The starting design was a 123-residue nanobody directed at the Rel homology domain of human nuclear factor of activated T-cells 5 (NFAT5). It sat across a group of target strands and their adjoining loops, held mainly by CDR2 and CDR3, with help from CDR1 and the framework. All structures and binding effects described here were predicted by computation, and none was measured at the bench.

Target sequence: KKSPMLCGQYPVKSEGKELKIVVQPETQHRARYLTEGSRGSVKDRTQQGFPTVKLEGHNEPVVLQVFVGNDSGRVKPHGFYQACRVTGRNTTPCKEVDIEGTTVIEVGLDPSNNMTLAVDCVGILKLRNADVEARIGIAGSKKKSTRARLVFRVNIMRKDGSTLTLQTPSSPILCTQPAG

Starting nanobody: EVQLVESGGGLVQAGGSLRLFCAASGFTFDDYYFSWLRQAPGKRREWVALIFSFDLTTYADSVKDRFTISRDNAKNTVSLQMNSLKPEDTAIYFCARSSPGFFPGNEGGGLYWGQGTQVTVSS

Predicted starting complex, target first:
Amino acid sequence: KKSPMLCGQYPVKSEGKELKIVVQPETQHRARYLTEGSRGSVKDRTQQGFPTVKLEGHNEPVVLQVFVGNDSGRVKPHGFYQACRVTGRNTTPCKEVDIEGTTVIEVGLDPSNNMTLAVDCVGILKLRNADVEARIGIAGSKKKSTRARLVFRVNIMRKDGSTLTLQTPSSPILCTQPAG
Amino acid sequence: EVQLVESGGGLVQAGGSLRLFCAASGFTFDDYYFSWLRQAPGKRREWVALIFSFDLTTYADSVKDRFTISRDNAKNTVSLQMNSLKPEDTAIYFCARSSPGFFPGNEGGGLYWGQGTQVTVSS
Repeated sequence: KKSPMLCGQYPVKSEGKELKIVVQPETQHRARYLTEGSRGSVKDRTQQGFPTVKLEGHNEPVVLQVFVGNDSGRVKPHGFYQACRVTGRNTTPCKEVDIEGTTVIEVGLDPSNNMTLAVDCVGILKLRNADVEARIGIAGSKKKSTRARLVFRVNIMRKDGSTLTLQTPSSPILCTQPAG
Repeated sequence: EVQLVESGGGLVQAGGSLRLFCAASGFTFDDYYFSWLRQAPGKRREWVALIFSFDLTTYADSVKDRFTISRDNAKNTVSLQMNSLKPEDTAIYFCARSSPGFFPGNEGGGLYWGQGTQVTVSS
């Protein structure tokens, strides 16, 4: 059996462990097409820091996965946007992976920083119309959707080899240019 | 064809060391996480160690500080260095590959493992 991994509904807290967003992202983040030049990272609401997550109740290394999801309701990959890696001399090392047709950013989360990470390596990429049509169909591509959430997730290995998945979506982010 | 071939098992005295190897072929090695699992006679398979796509590793409590998982992306190999071996480490050891975000034992996603290699620790 194969369930779509990024459409799964997973708890924020389970088995004494919790994935918290301790600093929410900015409420607006202008996403640009890949061809429009450099992308900046999603910032926090002060514009001087970054969305920050903490895994409580678990003190061993995991990978934090970040992808761009729908703006509300059931979490699923966004049809019009996806995550992108932002690289710089001082940004946290991360890896882009393709999972179920969208980009997921993977970054380490470990005890050296008390299982807490300011996510300074993730931006939001606007998909071209052809890619949107391929992802959600021509009819779907006509339904403009400009708000998204960052979705944070961790997978924790149990002793028997099974997995506990925790997931928490951020506050919504408006991904278009501000009106003024 | 996806293949994971374990080697390096054998008989070793308690307190000794052994290094297991896993040769991977048939897929893009760098895109996957790898782990070692083991199964002792009459017991369920249990997870031993996991290496992510970074230098990040994590271990079952029973082997922490004694076992080290590593990967060599140039040679498409995964290794498990086992030190201070105990009789309870006796098991068939399996190398497993998983898609990012799916761990060994997670039935929903891309799990594949080899045939295993026997490790026997005598007291």

Residues are numbered sequentially along each chain, not by an antibody scheme. In CDR2, F52, F54 and L56 covered a patch around the target's V62, V63 and V107, while the binder's Y33 and S53 hydrogen-bonded to target E106. In CDR3, P100 rested on target V97, and F103 lay against target N155, I156, M157 and T163. From the framework, W47 also reached target M157, and K64 formed a salt bridge with target E60. Each round of mutations began from the best design so far, the incumbent.

## Round 1: S53->Y + Y59->R

Both mutations fell in CDR2, where S53 hydrogen-bonded to target E106 and Y59 only grazed target E60. The pair was predicted to leave the stability of the complex about the same, so the starting design stayed.

Y53 kept the hydrogen bond, added another to the E106 backbone and leaned on target K95, while R59 remained peripheral. Neighbouring F54 lost contact with target V63 and C94, which may have offset the gains.

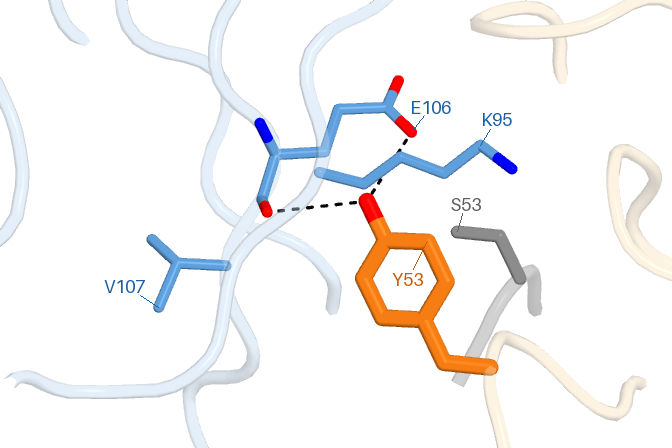
S53->Y beside target K95, E106 and V107, with the old side chain in gray, the new one in orange and target residues in blue. The close-ups each come from a single predicted structure, whose polar contacts are dashed; a bond that most other predictions lack is treated as absent in the text.

## Round 2: Y33->T

In CDR1, Y33 lay against target E106 and hydrogen-bonded to it. Threonine here was predicted to destabilize the complex and was not kept.

T33 made no lasting contact with the target, and the backbone hydrogen bond from binder D30 to target K95 also disappeared. Threonine has a hydroxyl too, but probably lacked the reach to deliver it to the carboxylate.

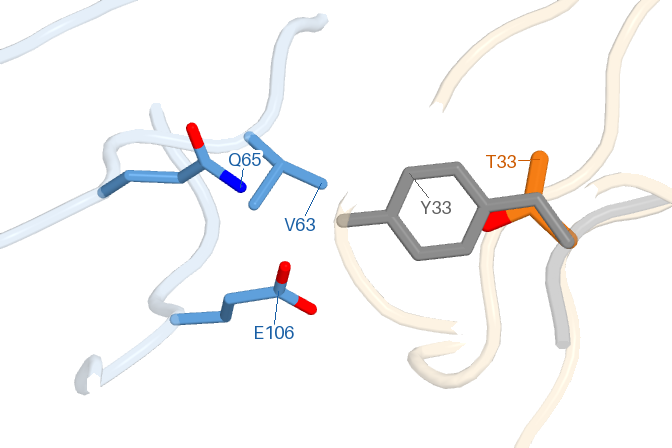
Y33->T with target V63, Q65 and E106.

## Round 3: N106->D

The binder's N106, in CDR3, made only glancing contact with target G161 and T163. The mutation was predicted to stabilize the complex, and this variant became the incumbent.

D106 hydrogen-bonded to both the backbone and the side chain of target T163, and binder G105 gained a backbone hydrogen bond with target G161. Aspartate is nearly the same size as asparagine but a stronger acceptor, which plausibly fastened this stretch of CDR3 to the target.

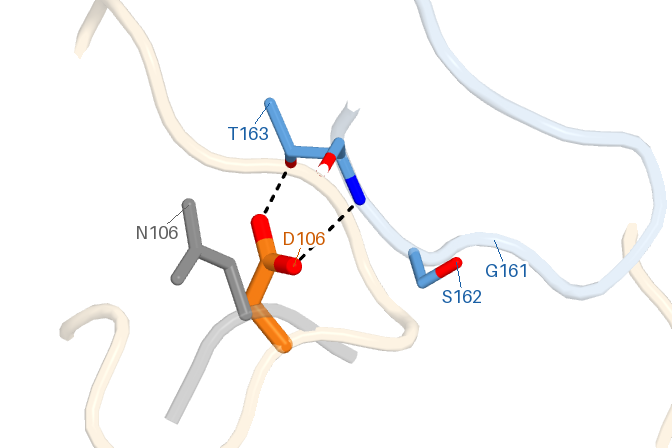
N106->D near target G161, S162 and T163.

## Round 4: F52->K + F103->L

F52 covered target V62 and V63, while F103 touched target N155, I156, M157 and T163. Together the mutations were predicted to destabilize the complex severely, and the incumbent stood.

The variant could not be placed reliably on the target, so its contacts could not be interpreted. Burying a charged lysine against two valines was a likely cost, although this round alone could not separate the two mutations.

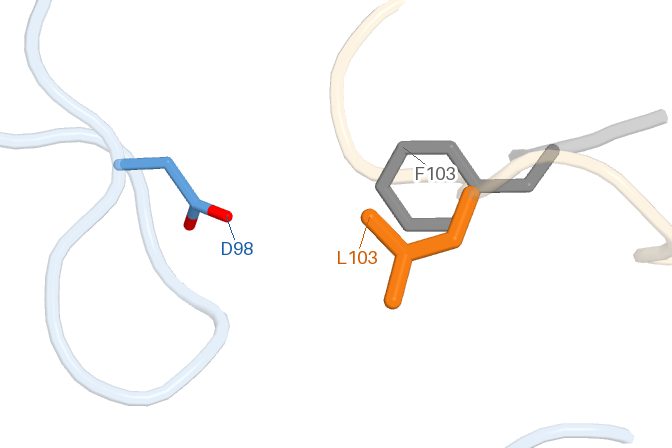
F103->L with target D98, the old binder superimposed on the new pose.

## Round 5: F52->M + F103->L

The same two phenylalanines were replaced, one from the target's valine pair and one from the patch around M157, this time with methionine at 52. This combination was predicted to stabilize the complex, and both mutations were carried forward.

M52 touched target V63, and L103 retained all four of the ring's partners. Only position 52 differed from round 4, which pointed to lysine as the problem there and suggested a need for a nonpolar side chain. Whether methionine improved on phenylalanine was not isolated.

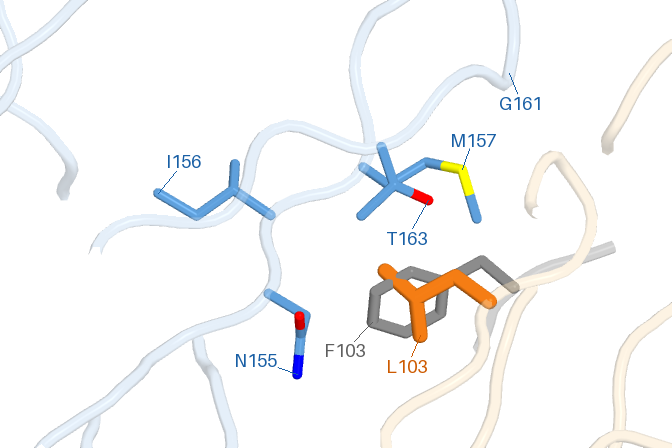
F103->L among target N155, I156, M157, G161 and T163.

## Round 6: L56->I + F102->A

In the incumbent, L56 contacted target P61 and G108, and F102 rested on M5 in a target helix. Predicted stability was essentially unchanged, and neither mutation was adopted.

I56 lay on target P61, V62 and V63, and even the small A102 still reached M5. The ring at 102 may therefore have contributed little, though opposing effects of the two mutations could have cancelled.

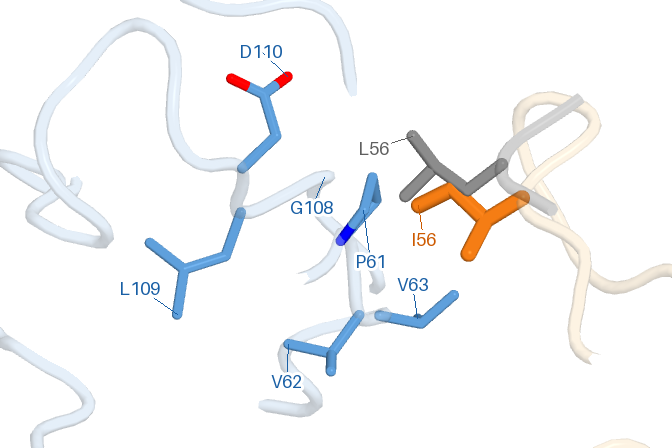
L56->I with target P61 to V63 and G108 to D110.

## Round 7: L103->F

This mutation restored the starting residue at 103, where leucine sat against target N155, I156, M157 and T163. It was predicted to destabilize the complex, so leucine stayed.

The ring touched the same four residues, but elsewhere binder F54, L56 and P100 lost their contacts with target P93, G108 and V97, respectively. Perhaps the bulkier side chain shifted how the nanobody sat. As a single mutation, it isolated a predicted preference for leucine over phenylalanine.

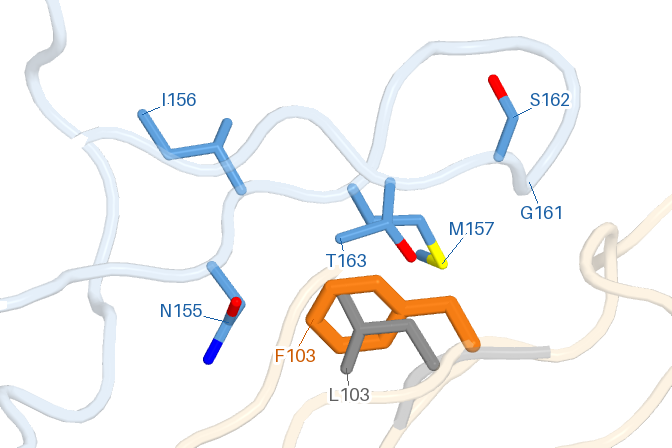
L103->F with target N155 to M157 and G161 to T163.

## Round 8: F54->L + P100->V

F54 spanned target P93 to K95 and E106 to G108, and P100 touched target V97. The prediction was that the pair stabilized the complex, and both entered the incumbent.

L54 had a smaller footprint, limited to target P93, C94 and V107, while V100 stayed on V97. Nearby, binder S53 settled against target E106 and binder L56 reached target V63. Leucine may have let CDR2 fit more closely, or valine may have eased the CDR3 backbone, but neither could be credited alone.

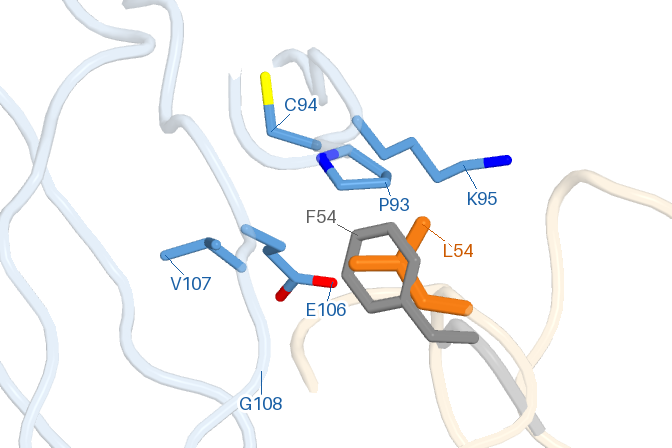
F54->L with target P93 to K95 and E106 to G108.

## Round 9: S53->E

S53 now both touched target E106 and hydrogen-bonded to it. Glutamate was predicted to destabilize the complex greatly, and serine was retained.

No dependable binding pose emerged. The likely reason was that a hydrogen-bond donor had become a negative charge facing another carboxylate. Size alone seemed a poor explanation, since tyrosine had been accommodated in round 1.

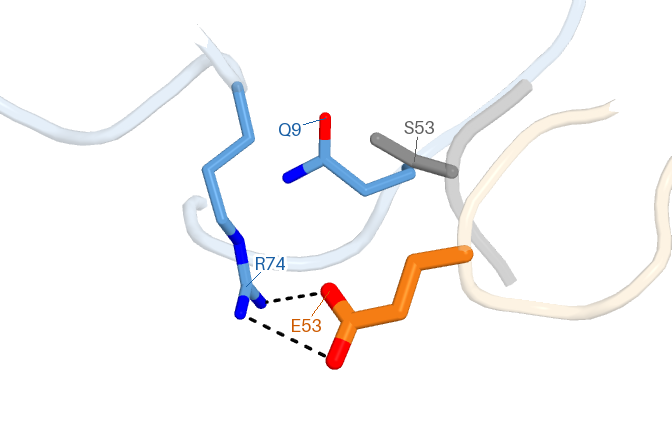
S53->E with target Q9 and R74, the old binder overlaid on the new pose.

## Round 10: S53->T + V100->P

Here the serine bonded to target E106 became threonine, and the valine on target V97 returned to proline. These changes were predicted to destabilize the complex and were dropped.

T53 preserved the hydrogen bond and also touched target K95, and P100 still met V97. However, binder L54 came away from target C94 and V107, and binder D61 approached the like-charged target E60. Either threonine's extra methyl or proline's rigidity could have been responsible.

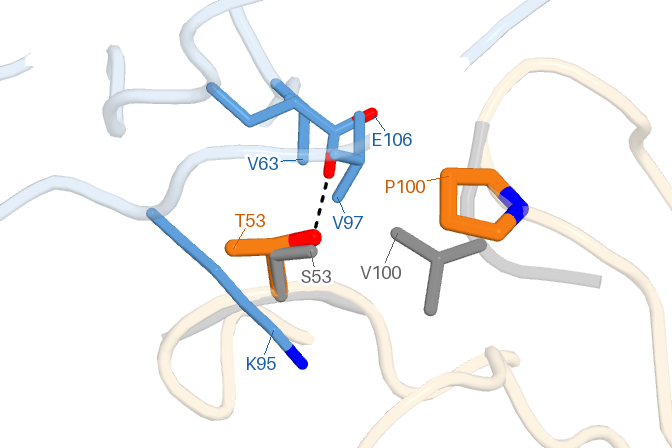
S53->T + V100->P with target V63, K95, V97 and E106.

## Round 11: T57->M + T58->V

These CDR2 threonines lay at the rim, both skimming target P61 and T58 also brushing target E60. The complex was predicted to be about as stable as before, leaving the incumbent in place.

V58 made fuller contact with P61, while M57 hardly engaged the target. Binder D61 again drew near target E60. Extra hydrophobic surface at this edge apparently bought little.

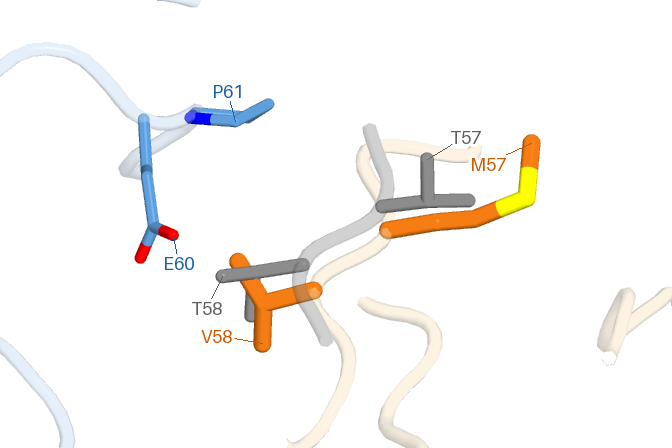
T57->M + T58->V beside target E60 and P61.

## Round 12: Y33->Q + M52->D

Y33 supplied a hydrogen bond to target E106, and M52 covered target V63. A large destabilization of the complex was predicted, and the variant was set aside.

Its position on the target was too uncertain to read contacts from. Aspartate would have put a charge on a nonpolar patch, as lysine would have in round 4, and glutamine may not have replaced tyrosine's bond. Their separate costs were unknown.

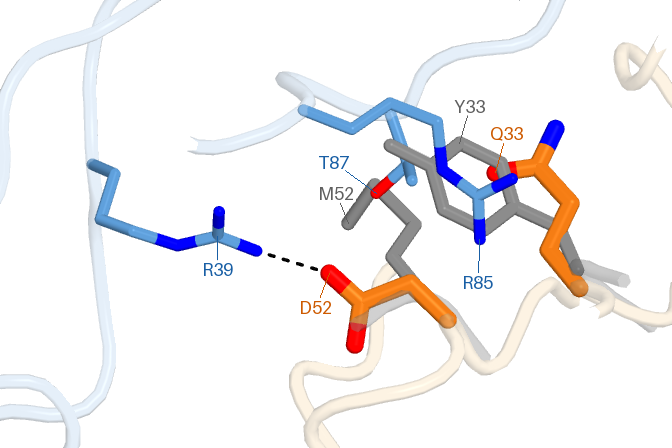
Y33->Q + M52->D with target R39, R85 and T87, the old binder superimposed on the new pose.

## Round 13: S53->A + L103->V

S53 offered its hydroxyl to target E106, while L103 reached across target N155, I156, M157 and T163. The two mutations were predicted to destabilize the complex strongly, and neither was kept.

A53 still touched E106 but had no hydroxyl to bond with it. V103 held on to M157 and T163 while losing N155 and I156. Each shorter side chain gave up an interaction, and both losses may have mattered.

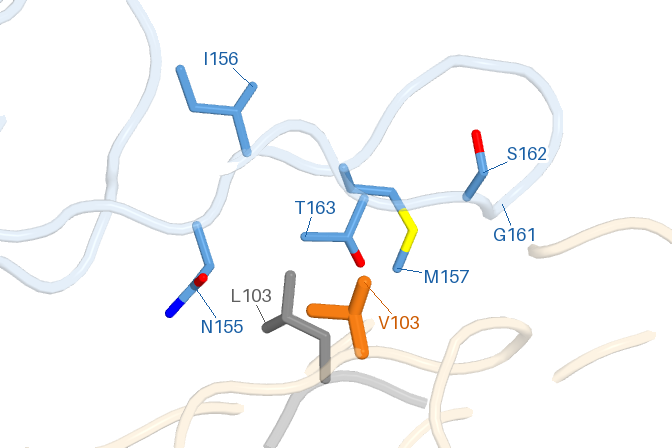
L103->V with target N155 to M157 and G161 to T163.

## Round 14: L56->V + P104->R

L56 lay on target P61, V63 and G108, and P104 in CDR3 sat against target M157. This pair was predicted to destabilize the complex by a wide margin, so the incumbent remained.

V56 touched target P61, V62 and V63. R104 kept the M157 contact and hydrogen-bonded to the backbone of target D160 and G161. Meanwhile, binder D106 lost its bond to target T163, and binder W47 lost one to the backbone of target R158. Replacing proline may have reshaped CDR3, but the mixed gains and losses did not clearly explain so large an effect.

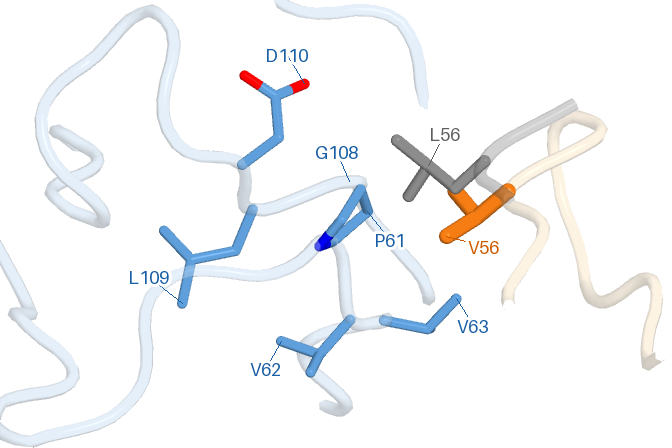
L56->V with target P61 to V63 and G108 to D110.

## The final design and the target's preferences

The best design overall was the incumbent from round 8, carrying F52->M + F54->L + P100->V + F103->L + N106->D. It was predicted to form a far more stable complex than the start, with a confidently modelled interface.

Final nanobody: EVQLVESGGGLVQAGGSLRLFCAASGFTFDDYYFSWLRQAPGKRREWVALIMSLDLTTYADSVKDRFTISRDNAKNTVSLQMNSLKPEDTAIYFCARSSVGFLPGDEGGGLYWGQGTQVTVSS

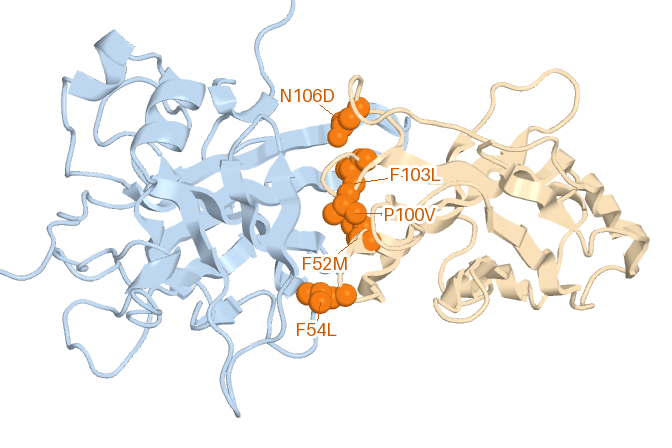
The whole final complex, with the target in pale blue, the binder in pale orange and side chains that differ from the start as orange spheres.

The predictions favored medium-sized nonpolar side chains on two patches. The binder's M52, L54 and L56 covered the area around target V63 and V107, and its L103, W47 and P104 gathered on target M157, with V100 adding a contact on target V97. The size evidence was clearest at 103, where leucine outranked phenylalanine on its own. The choices at 54 and 100 were supported only as a pair.

They also favored well-placed polar partners: hydroxyl donors at binder positions 33 and 53 for target E106, with tyrosine's reach at 33, and aspartate at binder 106 for target T163. Salt bridges from binder D61, K64 and E107 to target K159, E60 and K2 completed the modelled interface, though no mutation probed them. Binder positions 57 to 59 and 102 appeared more forgiving.

The changes to avoid, by these predictions, were charge at binder position 52, an acid at 53 and a short side chain at 33. Combinations that trimmed both 53 and 103, or paired valine at 56 with arginine at 104, were also strongly disfavored.